The target is a Pseudonocardiaceae protein containing a NifU C-terminal domain, a family associated with iron-sulfur cluster assembly.

Target sequence: MTPAAGARLGTLLATLLAGEHRRPAEELVRQLTDLYGDGLTRVVAALREHAPDLLDAIAADDVVTDLLVLHDLHPFGVAERVRLALERVGGDAGYLGLDGGVARVWLGGGCSGVPQSVVEAAVRDAAPEVTGVEFVTAFYQIGVGPPAGRAS

The starting design is an 83-residue minibinder: DEEEEKIYREILEKLKERAKALENYPVDTGKGFIYLYLAIRNGDYVEEIVKNNKLSEERREELEKLAEAFYSALDLYAAKLLQ

A model of the two together, with the target as the first chain:
Amino acid sequence: MTPAAGARLGTLLATLLAGEHRRPAEELVRQLTDLYGDGLTRVVAALREHAPDLLDAIAADDVVTDLLVLHDLHPFGVAERVRLALERVGGDAGYLGLDGGVARVWLGGGCSGVPQSVVEAAVRDAAPEVTGVEFVTAFYQIGVGPPAGRAS
Amino acid sequence: DEEEEKIYREILEKLKERAKALENYPVDTGKGFIYLYLAIRNGDYVEEIVKNNKLSEERREELEKLAEAFYSALDLYAAKLLQ
């Protein structure tokens, strides 16, 4: 879902939820979303069977990610999507986990050289269910902070 | 049954964590619809569990409170978007 469309739909839905037509508005959203979700489920199933690499590639798109997450159809879980986003922004950063919707990100050796706002935007685009990003600074590397690039 | 109780408790705790996260979603107009719909979907998911399964009174009460938490988070977030 594009950011502009998401904003318009969010405002419209929030307005309707605050008004006298709340129940039919909720039902309309449920029915429309179920209809398109059924269609998307069939598309994902066909791709998973016949072209799984293509599914993985199109699922990396930010707009497609939002649609797949809405329907619980994304081929990757939150942790994998966050880790991949961190790799794409470059620098020495690692995913430490999710707590109450907040992703914890380790920054290596002083700083990654990438602005934290850029890292947070990339994480939230790849994982819309993440509500914020907490950065763990480099002094935690020296026997205090969590390890970088944790195996297994 | 001990394994089933463990699975139930794990699912319940994950859903509680989601409900808590939804209460703290930032005012992000670009993702406003996504956040509203996630609250609806999770509330509906919990209600489907209650409707379609034979549950103890304890589990029914836990899940009904959890569904209410998702719909309350929906209302709270909708209000934030309109401010």

The target's site spans a helical face, including Gly10, Leu13, Ala14, Val29 and Leu70, and a neighboring stretch from Arg124 to Thr131. All structures, and all verdicts on binding, come from computation rather than experiment.

Each step alters the parent, the best design so far. Changed residues always belong to the binder, and the partners they contact to the target.

Step 1. What does Tyr25→Arg/Lys31→Arg/Arg41→Lys do? In the loop, Tyr25 lies against Glu129 and Thr131, and Lys31 pairs with Asp66 and Asp125. Arg41, in helix 2, hydrogen-bonds to the Val69 and Leu70 backbone.

Prediction: The modelled interaction gets stronger, and this becomes the parent. Arg25 hydrogen-bonds to the backbone from Pro128 to Val130. Arg31 keeps Asp66 and bonds to the Arg124 and Asp125 backbone, while Lys41 pairs with Asp72. Arginine's multiple donors probably suit these exposed carbonyls, though no change is tested alone.

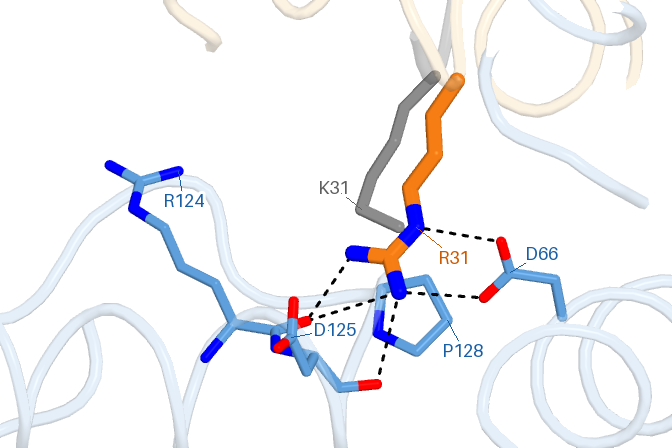
Lys31→Arg, old side chain gray and new orange, with target Asp66, Arg124, Asp125 and Pro128 in blue. Only one of the repeated predictions is pictured each time, with dashes for its possible hydrogen bonds; the text counts only contacts that most of the models share.

Step 2. How does Tyr37→Trp/Leu81→Asn fare? Tyr37, in helix 2, touches Val29, Thr33 and Leu70; Leu81, in helix 3, touches Gly10 and Ala14.

Prediction: A large predicted loss, with no reliable placement of the binder. Tryptophan may be too bulky, or asparagine too polar.

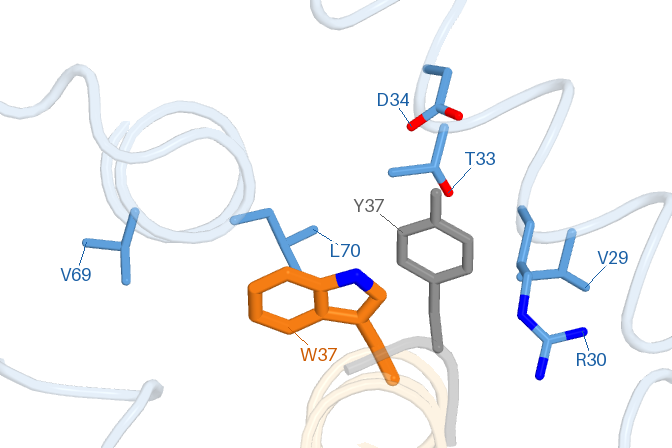
Tyr37→Trp beside target Val29, Thr33 and Leu70.

Step 3. What about Lys20→Met/Tyr35→Phe? Lys20, in helix 1, has no lasting partner. Tyr35, in helix 2, rests against Pro128 and hydrogen-bonds to its backbone.

Prediction: The variant falls far behind in silico. Met20 finds no steady partner either, and Phe35 only grazes Pro128. The missing hydroxyl is a plausible cause.

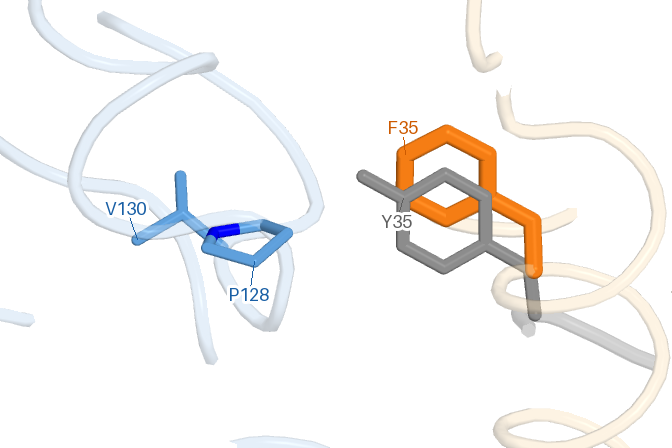
Tyr35→Phe beside target Pro128 and Val130.

Step 4. Leu38, in helix 2, touches Leu70, and Asp75, in helix 3, forms a salt bridge with Arg22. What follows from Leu38→Phe/Asp75→Gln?

Prediction: The modelled interaction gets much weaker. Phe38 retains Leu70, but neutral Gln75 only brushes Leu17 and Arg22. Losing the charge pair may be responsible.

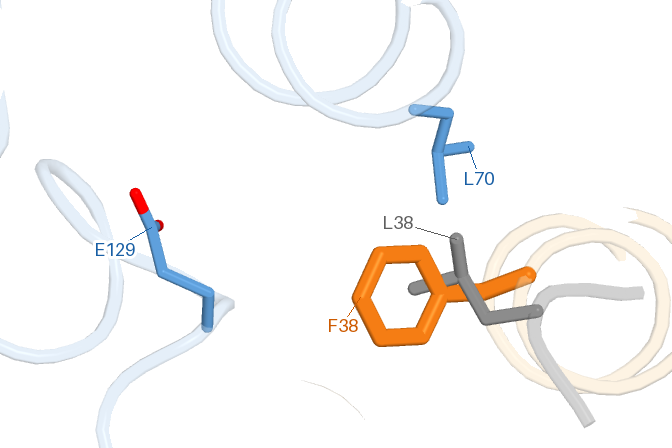
Leu38→Phe beside target Leu70 and Glu129.

Step 5. What does Thr29→Ser/Tyr37→Ser do? Loop residue Thr29 makes a backbone-to-backbone hydrogen bond with Ala7, and Tyr37 covers Val29, Thr33 and Leu70.

Prediction: Predicted binding is about unchanged, and the parent stays. Ser29 keeps the backbone bond, and Ser37 touches only Leu70. The aromatic ring appears dispensable.

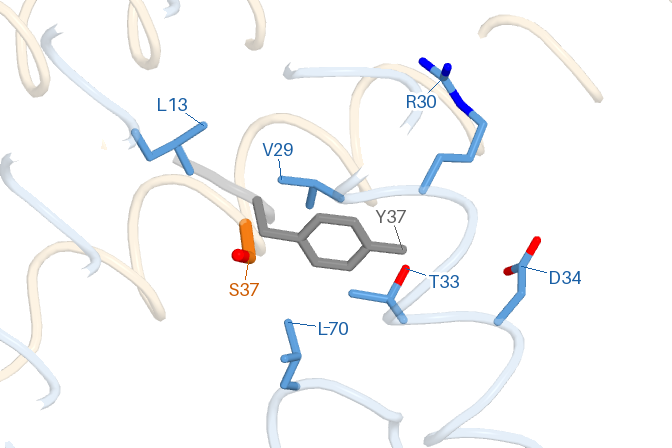
Tyr37→Ser beside target Val29, Thr33 and Leu70.

Step 6. How does Arg31→Val/Asp75→Glu compare? Arg31 engages Asp66, Arg124, Asp125 and Pro128, while Asp75 pairs with Arg22.

Prediction: It underperforms badly in silico, and its position on the target is uncertain. Glutamate preserves the charge, so suspicion falls on valine, which cannot replace arginine's polar bonds.

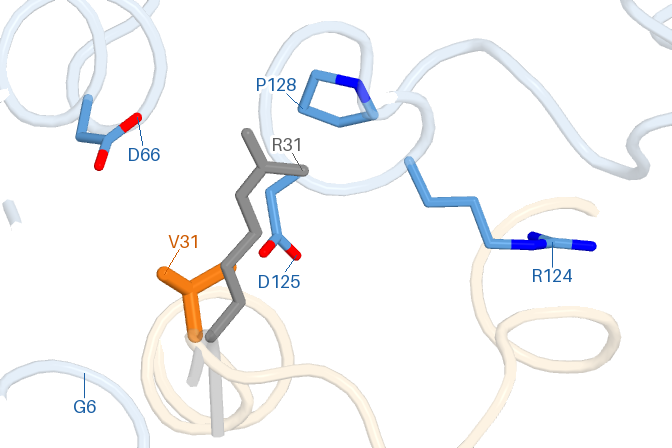
Arg31→Val beside target Asp66, Arg124, Asp125 and Pro128.

Step 7. What about Gly32→Ser/Tyr37→Val, both in helix 2? Gly32 skims Gly6 and Gly10; Tyr37 meets Val29, Thr33 and Leu70.

Prediction: This comes out ahead in the prediction and becomes the parent. Ser32 lightly touches Gly6, Ala7, Gly10 and Thr11, and Val37 holds Val29 and Leu70. Binder Arg18 now pairs with Asp72 in place of binder Lys41. A compact hydrophobic residue may seat the helix better, but serine could also contribute.

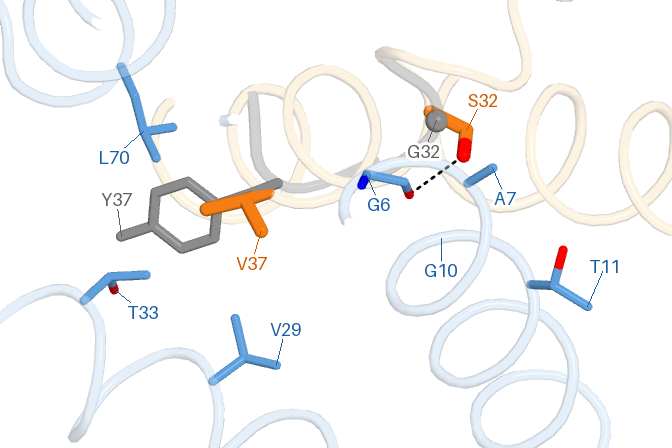
Tyr37→Val and Gly32→Ser beside target Gly6, Gly10, Val29 and Leu70.

Step 8. In helix 2, Phe33 covers Met1, Gly6, Leu9, Gly10 and Leu13, and Asp44 pairs with Arg30. What does Phe33→Leu/Asp44→Gly do?

Prediction: The pair is predicted to destabilize the complex greatly. Leu33 gives up Gly6 and Leu13, and Gly44 loses the salt bridge. Either could matter, as could glycine's tendency to loosen helices.

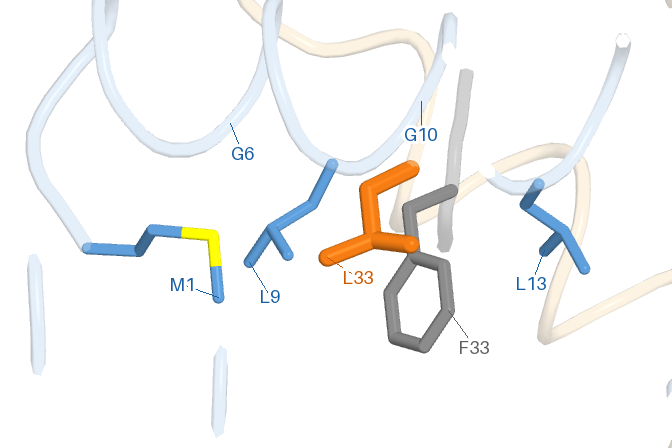
Phe33→Leu beside target Met1, Gly6, Leu9, Gly10 and Leu13.

Step 9. How does the loop take Arg25→Asn/Pro26→Leu/Arg31→Leu? Arg25 bonds to the Pro128–Val130 backbone, Pro26 grazes Thr131, and Arg31 links Asp66 with the Arg124–Asp125 backbone.

Prediction: The predicted loss is severe, and no dependable docking emerges. Removing both arginines probably dismantles the loop's hydrogen-bond network.

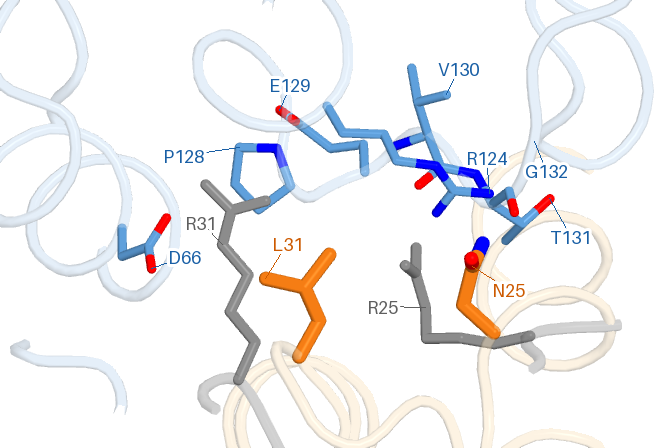
Arg31→Leu and Arg25→Asn, overlaid on the parent's pose, near target Asp66, Arg124 and Glu129.

Step 10. What comes of Glu17→Asn/Asp44→Phe/Gln83→Ala? Glu17, in helix 1, bonds to the Gly100 backbone near the like-charged Asp99. Asp44 pairs with Arg30, and terminal Gln83 has no regular partner.

Prediction: The modelled interaction weakens sharply. Asn17 loses Gly100 and skims Glu129 and Thr131. Phe44 lies against Glu26, Glu27 and Arg30, but a ring seems a poor substitute for charge here.

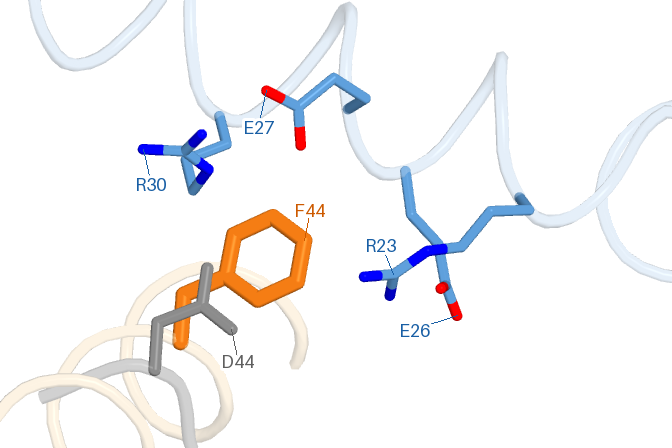
Asp44→Phe beside target Glu26, Glu27 and Arg30.

Step 11. And Asp1→Pro/Ala21→Gly/Asp44→Phe? Asp1 makes no steady contact. Ala21, in helix 1, brushes Gly100, Gly101, Glu129 and Thr131, and Asp44 pairs with Arg30.

Prediction: This comes out far behind in the prediction. Gly21 grazes only Thr131, and Phe44 touches Arg30 without a salt bridge. That loss, or a more flexible helix 1, could explain it.

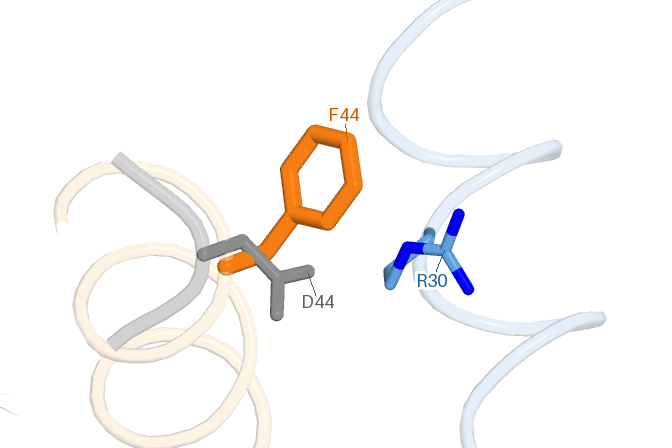
Asp44→Phe beside target Arg30.

Step 12. What does Ser32→Asp/Leu36→Lys/Ile40→Asn do to helix 2? Ser32 sits lightly near Gly10, Leu36 touches Gly10, Leu13 and Ala14, and Ile40 leans on Arg30.

Prediction: A steep predicted loss, leaving the binder's placement unresolved. Burying charges against this largely nonpolar face is probably costly.

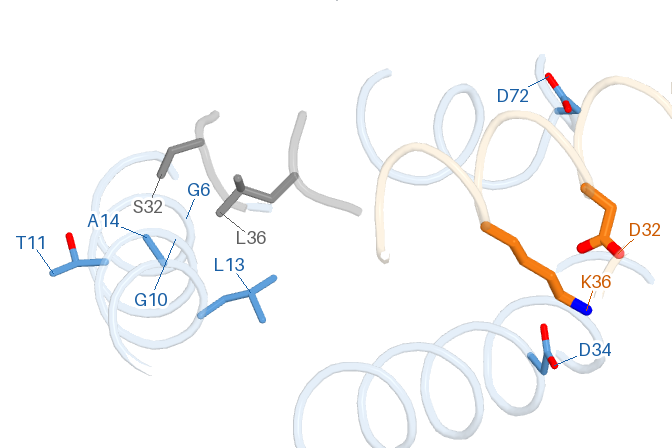
Leu36→Lys and Ser32→Asp, overlaid on the parent's pose, near target Gly10, Leu13 and Ala14.

Step 13. How does Ser32→Gly/Ile34→Leu/Leu38→Arg fare? Along helix 2, Ser32 skims the target's first helix, Ile34 touches Asp66, and Leu38 touches Leu70.

Prediction: It underperforms greatly in silico, and the binder shifts. Gly32 loses steady contact, Leu34 keeps Asp66, and Arg38 leaves Leu70 to brush Asp125. Earlier parents tolerated Gly32, so the lost hydrophobic contact is a likelier cause.

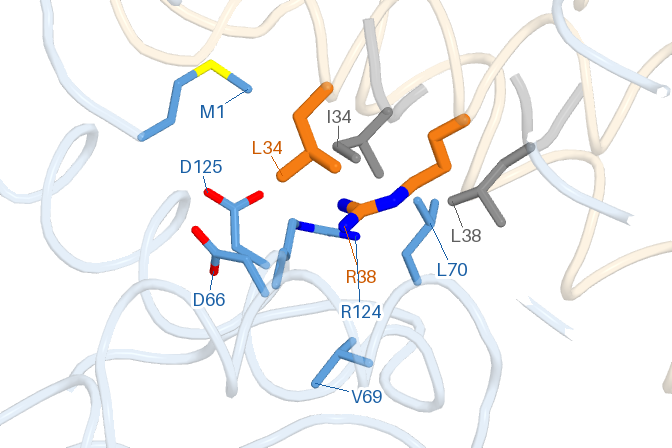
Ile34→Leu and Leu38→Arg near target Asp66, Leu70 and Asp125.

Step 14. What about Glu17→Asn/Arg59→Gln/Leu81→Ala? Glu17 bonds to Gly100. In helix 3, Arg59 has no lasting partner and Leu81 touches Gly10.

Prediction: The modelled interaction gets far weaker. Asn17 moves to Thr131, Ala81 only grazes Ala14, and binder Arg25 loses its bond to Glu129. The shorter side chains may let the interface slip.

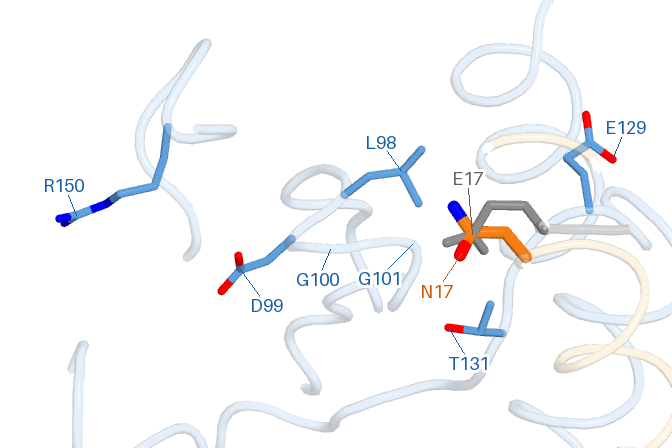
Glu17→Asn near target Asp99, Gly100 and Thr131.

Step 15. Phe33 spans the patch from Met1 to Leu13, while Leu74 and Leu81, in helix 3, touch Leu17 and Gly10 respectively. What does Phe33→Leu/Leu74→Ile/Leu81→Val do?

Prediction: These changes are predicted to destabilize the complex markedly. Leu33 loses Met1, Ile74 only skims Leu17 and Arg22, and Val81 moves to Ala14. All remain hydrophobic, which suggests shape matters too.

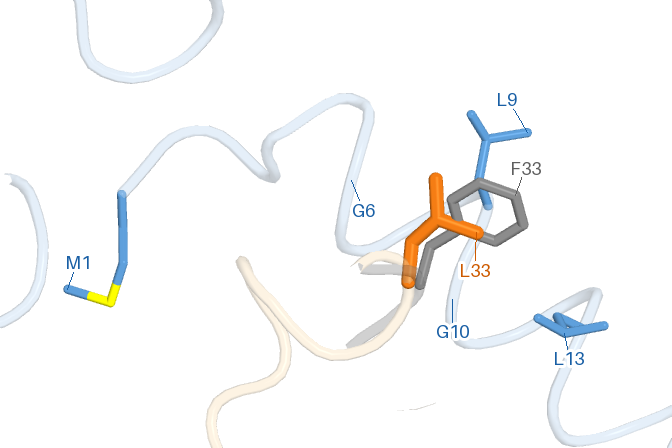
Phe33→Leu beside target Met1, Leu9 and Leu13.

Step 16. What does Glu17→Asn/Asp44→Phe do with Gln83 left alone? Glu17 bonds to Gly100, and Asp44 pairs with Arg30.

Prediction: The predicted loss is large. Asn17 brushes Glu129 and Thr131, and Phe44 touches Arg30 without pairing. These changes suffice for a loss like step 10's, though their shares are unknown.

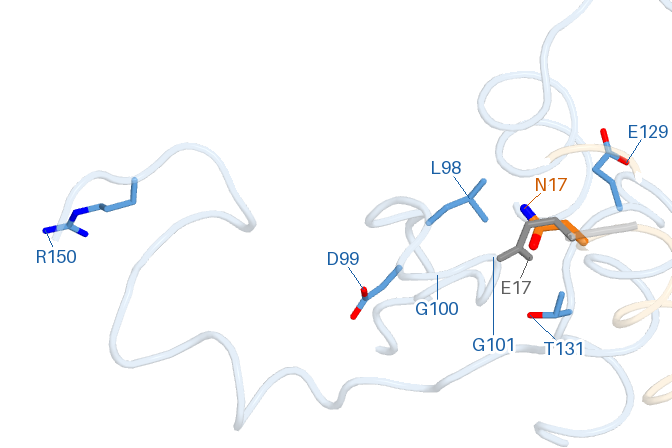
Glu17→Asn near target Gly100, Glu129 and Thr131.

Step 17. How does Ala21→Gly/Ile40→Leu compare? Ala21 lightly meets the loops around Gly100 and Glu129, and Ile40 rests against Arg30.

Prediction: It falls far behind in silico, with no trustworthy arrangement of the complex. The contacts do not explain why, though glycine may loosen helix 1.

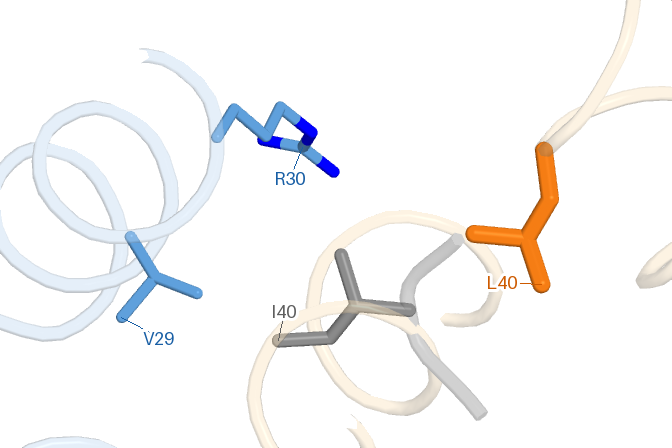
Ile40→Leu, overlaid on the parent's pose, near target Val29 and Arg30.

Step 18. What follows from Arg18→Tyr/Asp75→Gln/Leu82→Tyr? Arg18, in helix 1, pairs with Asp72, and Asp75 with Arg22. Leu82, in helix 3, touches Ala14 and Thr15.

Prediction: The modelled interaction gets much weaker. Tyr18 touches Gly101 and bonds to the Glu129 backbone, Gln75 leans on Arg22 and bonds to Glu26, and Tyr82 meets Thr15 and Ala18. These contacts apparently cannot offset the lost salt bridges.

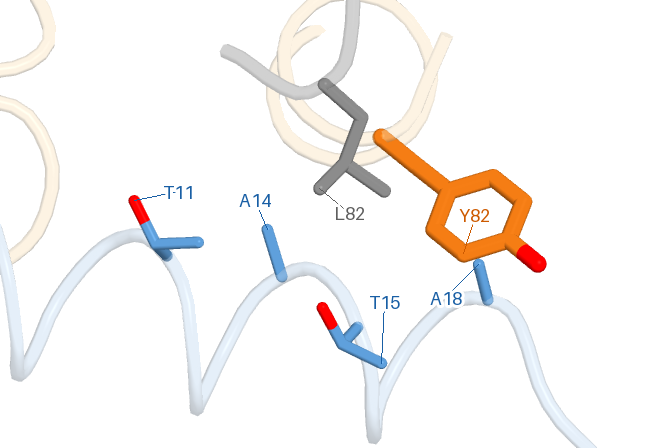
Leu82→Tyr beside target Ala14, Thr15 and Ala18.

The best design comes from step 7 and carries Tyr25→Arg/Lys31→Arg/Gly32→Ser/Tyr37→Val/Arg41→Lys. It far outperforms the starting design in silico, with a confidently modelled interface.

Final sequence: DEEEEKIYREILEKLKERAKALENRPVDTGRSFIYLVLAIKNGDYVEEIVKNNKLSEERREELEKLAEAFYSALDLYAAKLLQ

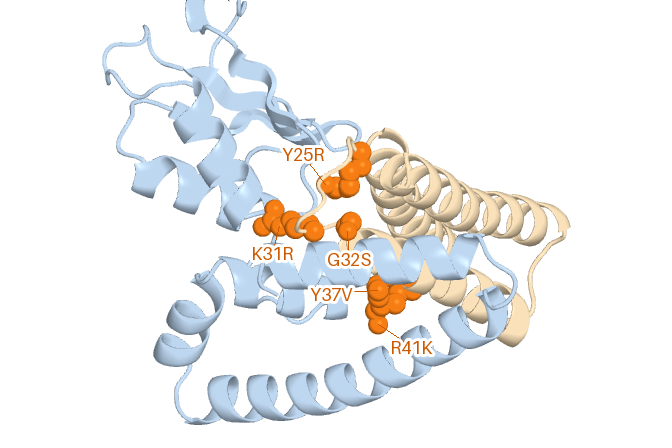
The final complex, target pale blue and binder pale orange, with side chains that differ from the start as orange spheres.

Because changes came in groups, individual roles remain inferences. The predictions favor a well-fitted hydrophobic core: binder Phe33, Leu36, Leu74, Leu81 and Leu82 along the target's first helix, with Leu38 and a compact residue such as Val37 against target Leu70, and small Ser32 nearby.

Around that core, they favor hydrogen-bond donors at binder Arg25, Arg31 and Tyr35, facing the target backbone from Arg124 to Val130, and binder Glu17 reaching target Gly100. They also favor matched charges: binder Asp44 and Asp75 opposite target Arg30 and Arg22, and binder Arg18 and Arg31 opposite target Asp72 and Asp66. They argue against neutralizing those pairs, putting charge into the core, introducing glycine at binder positions 21 or 44, and assuming that similar hydrophobic side chains are interchangeable.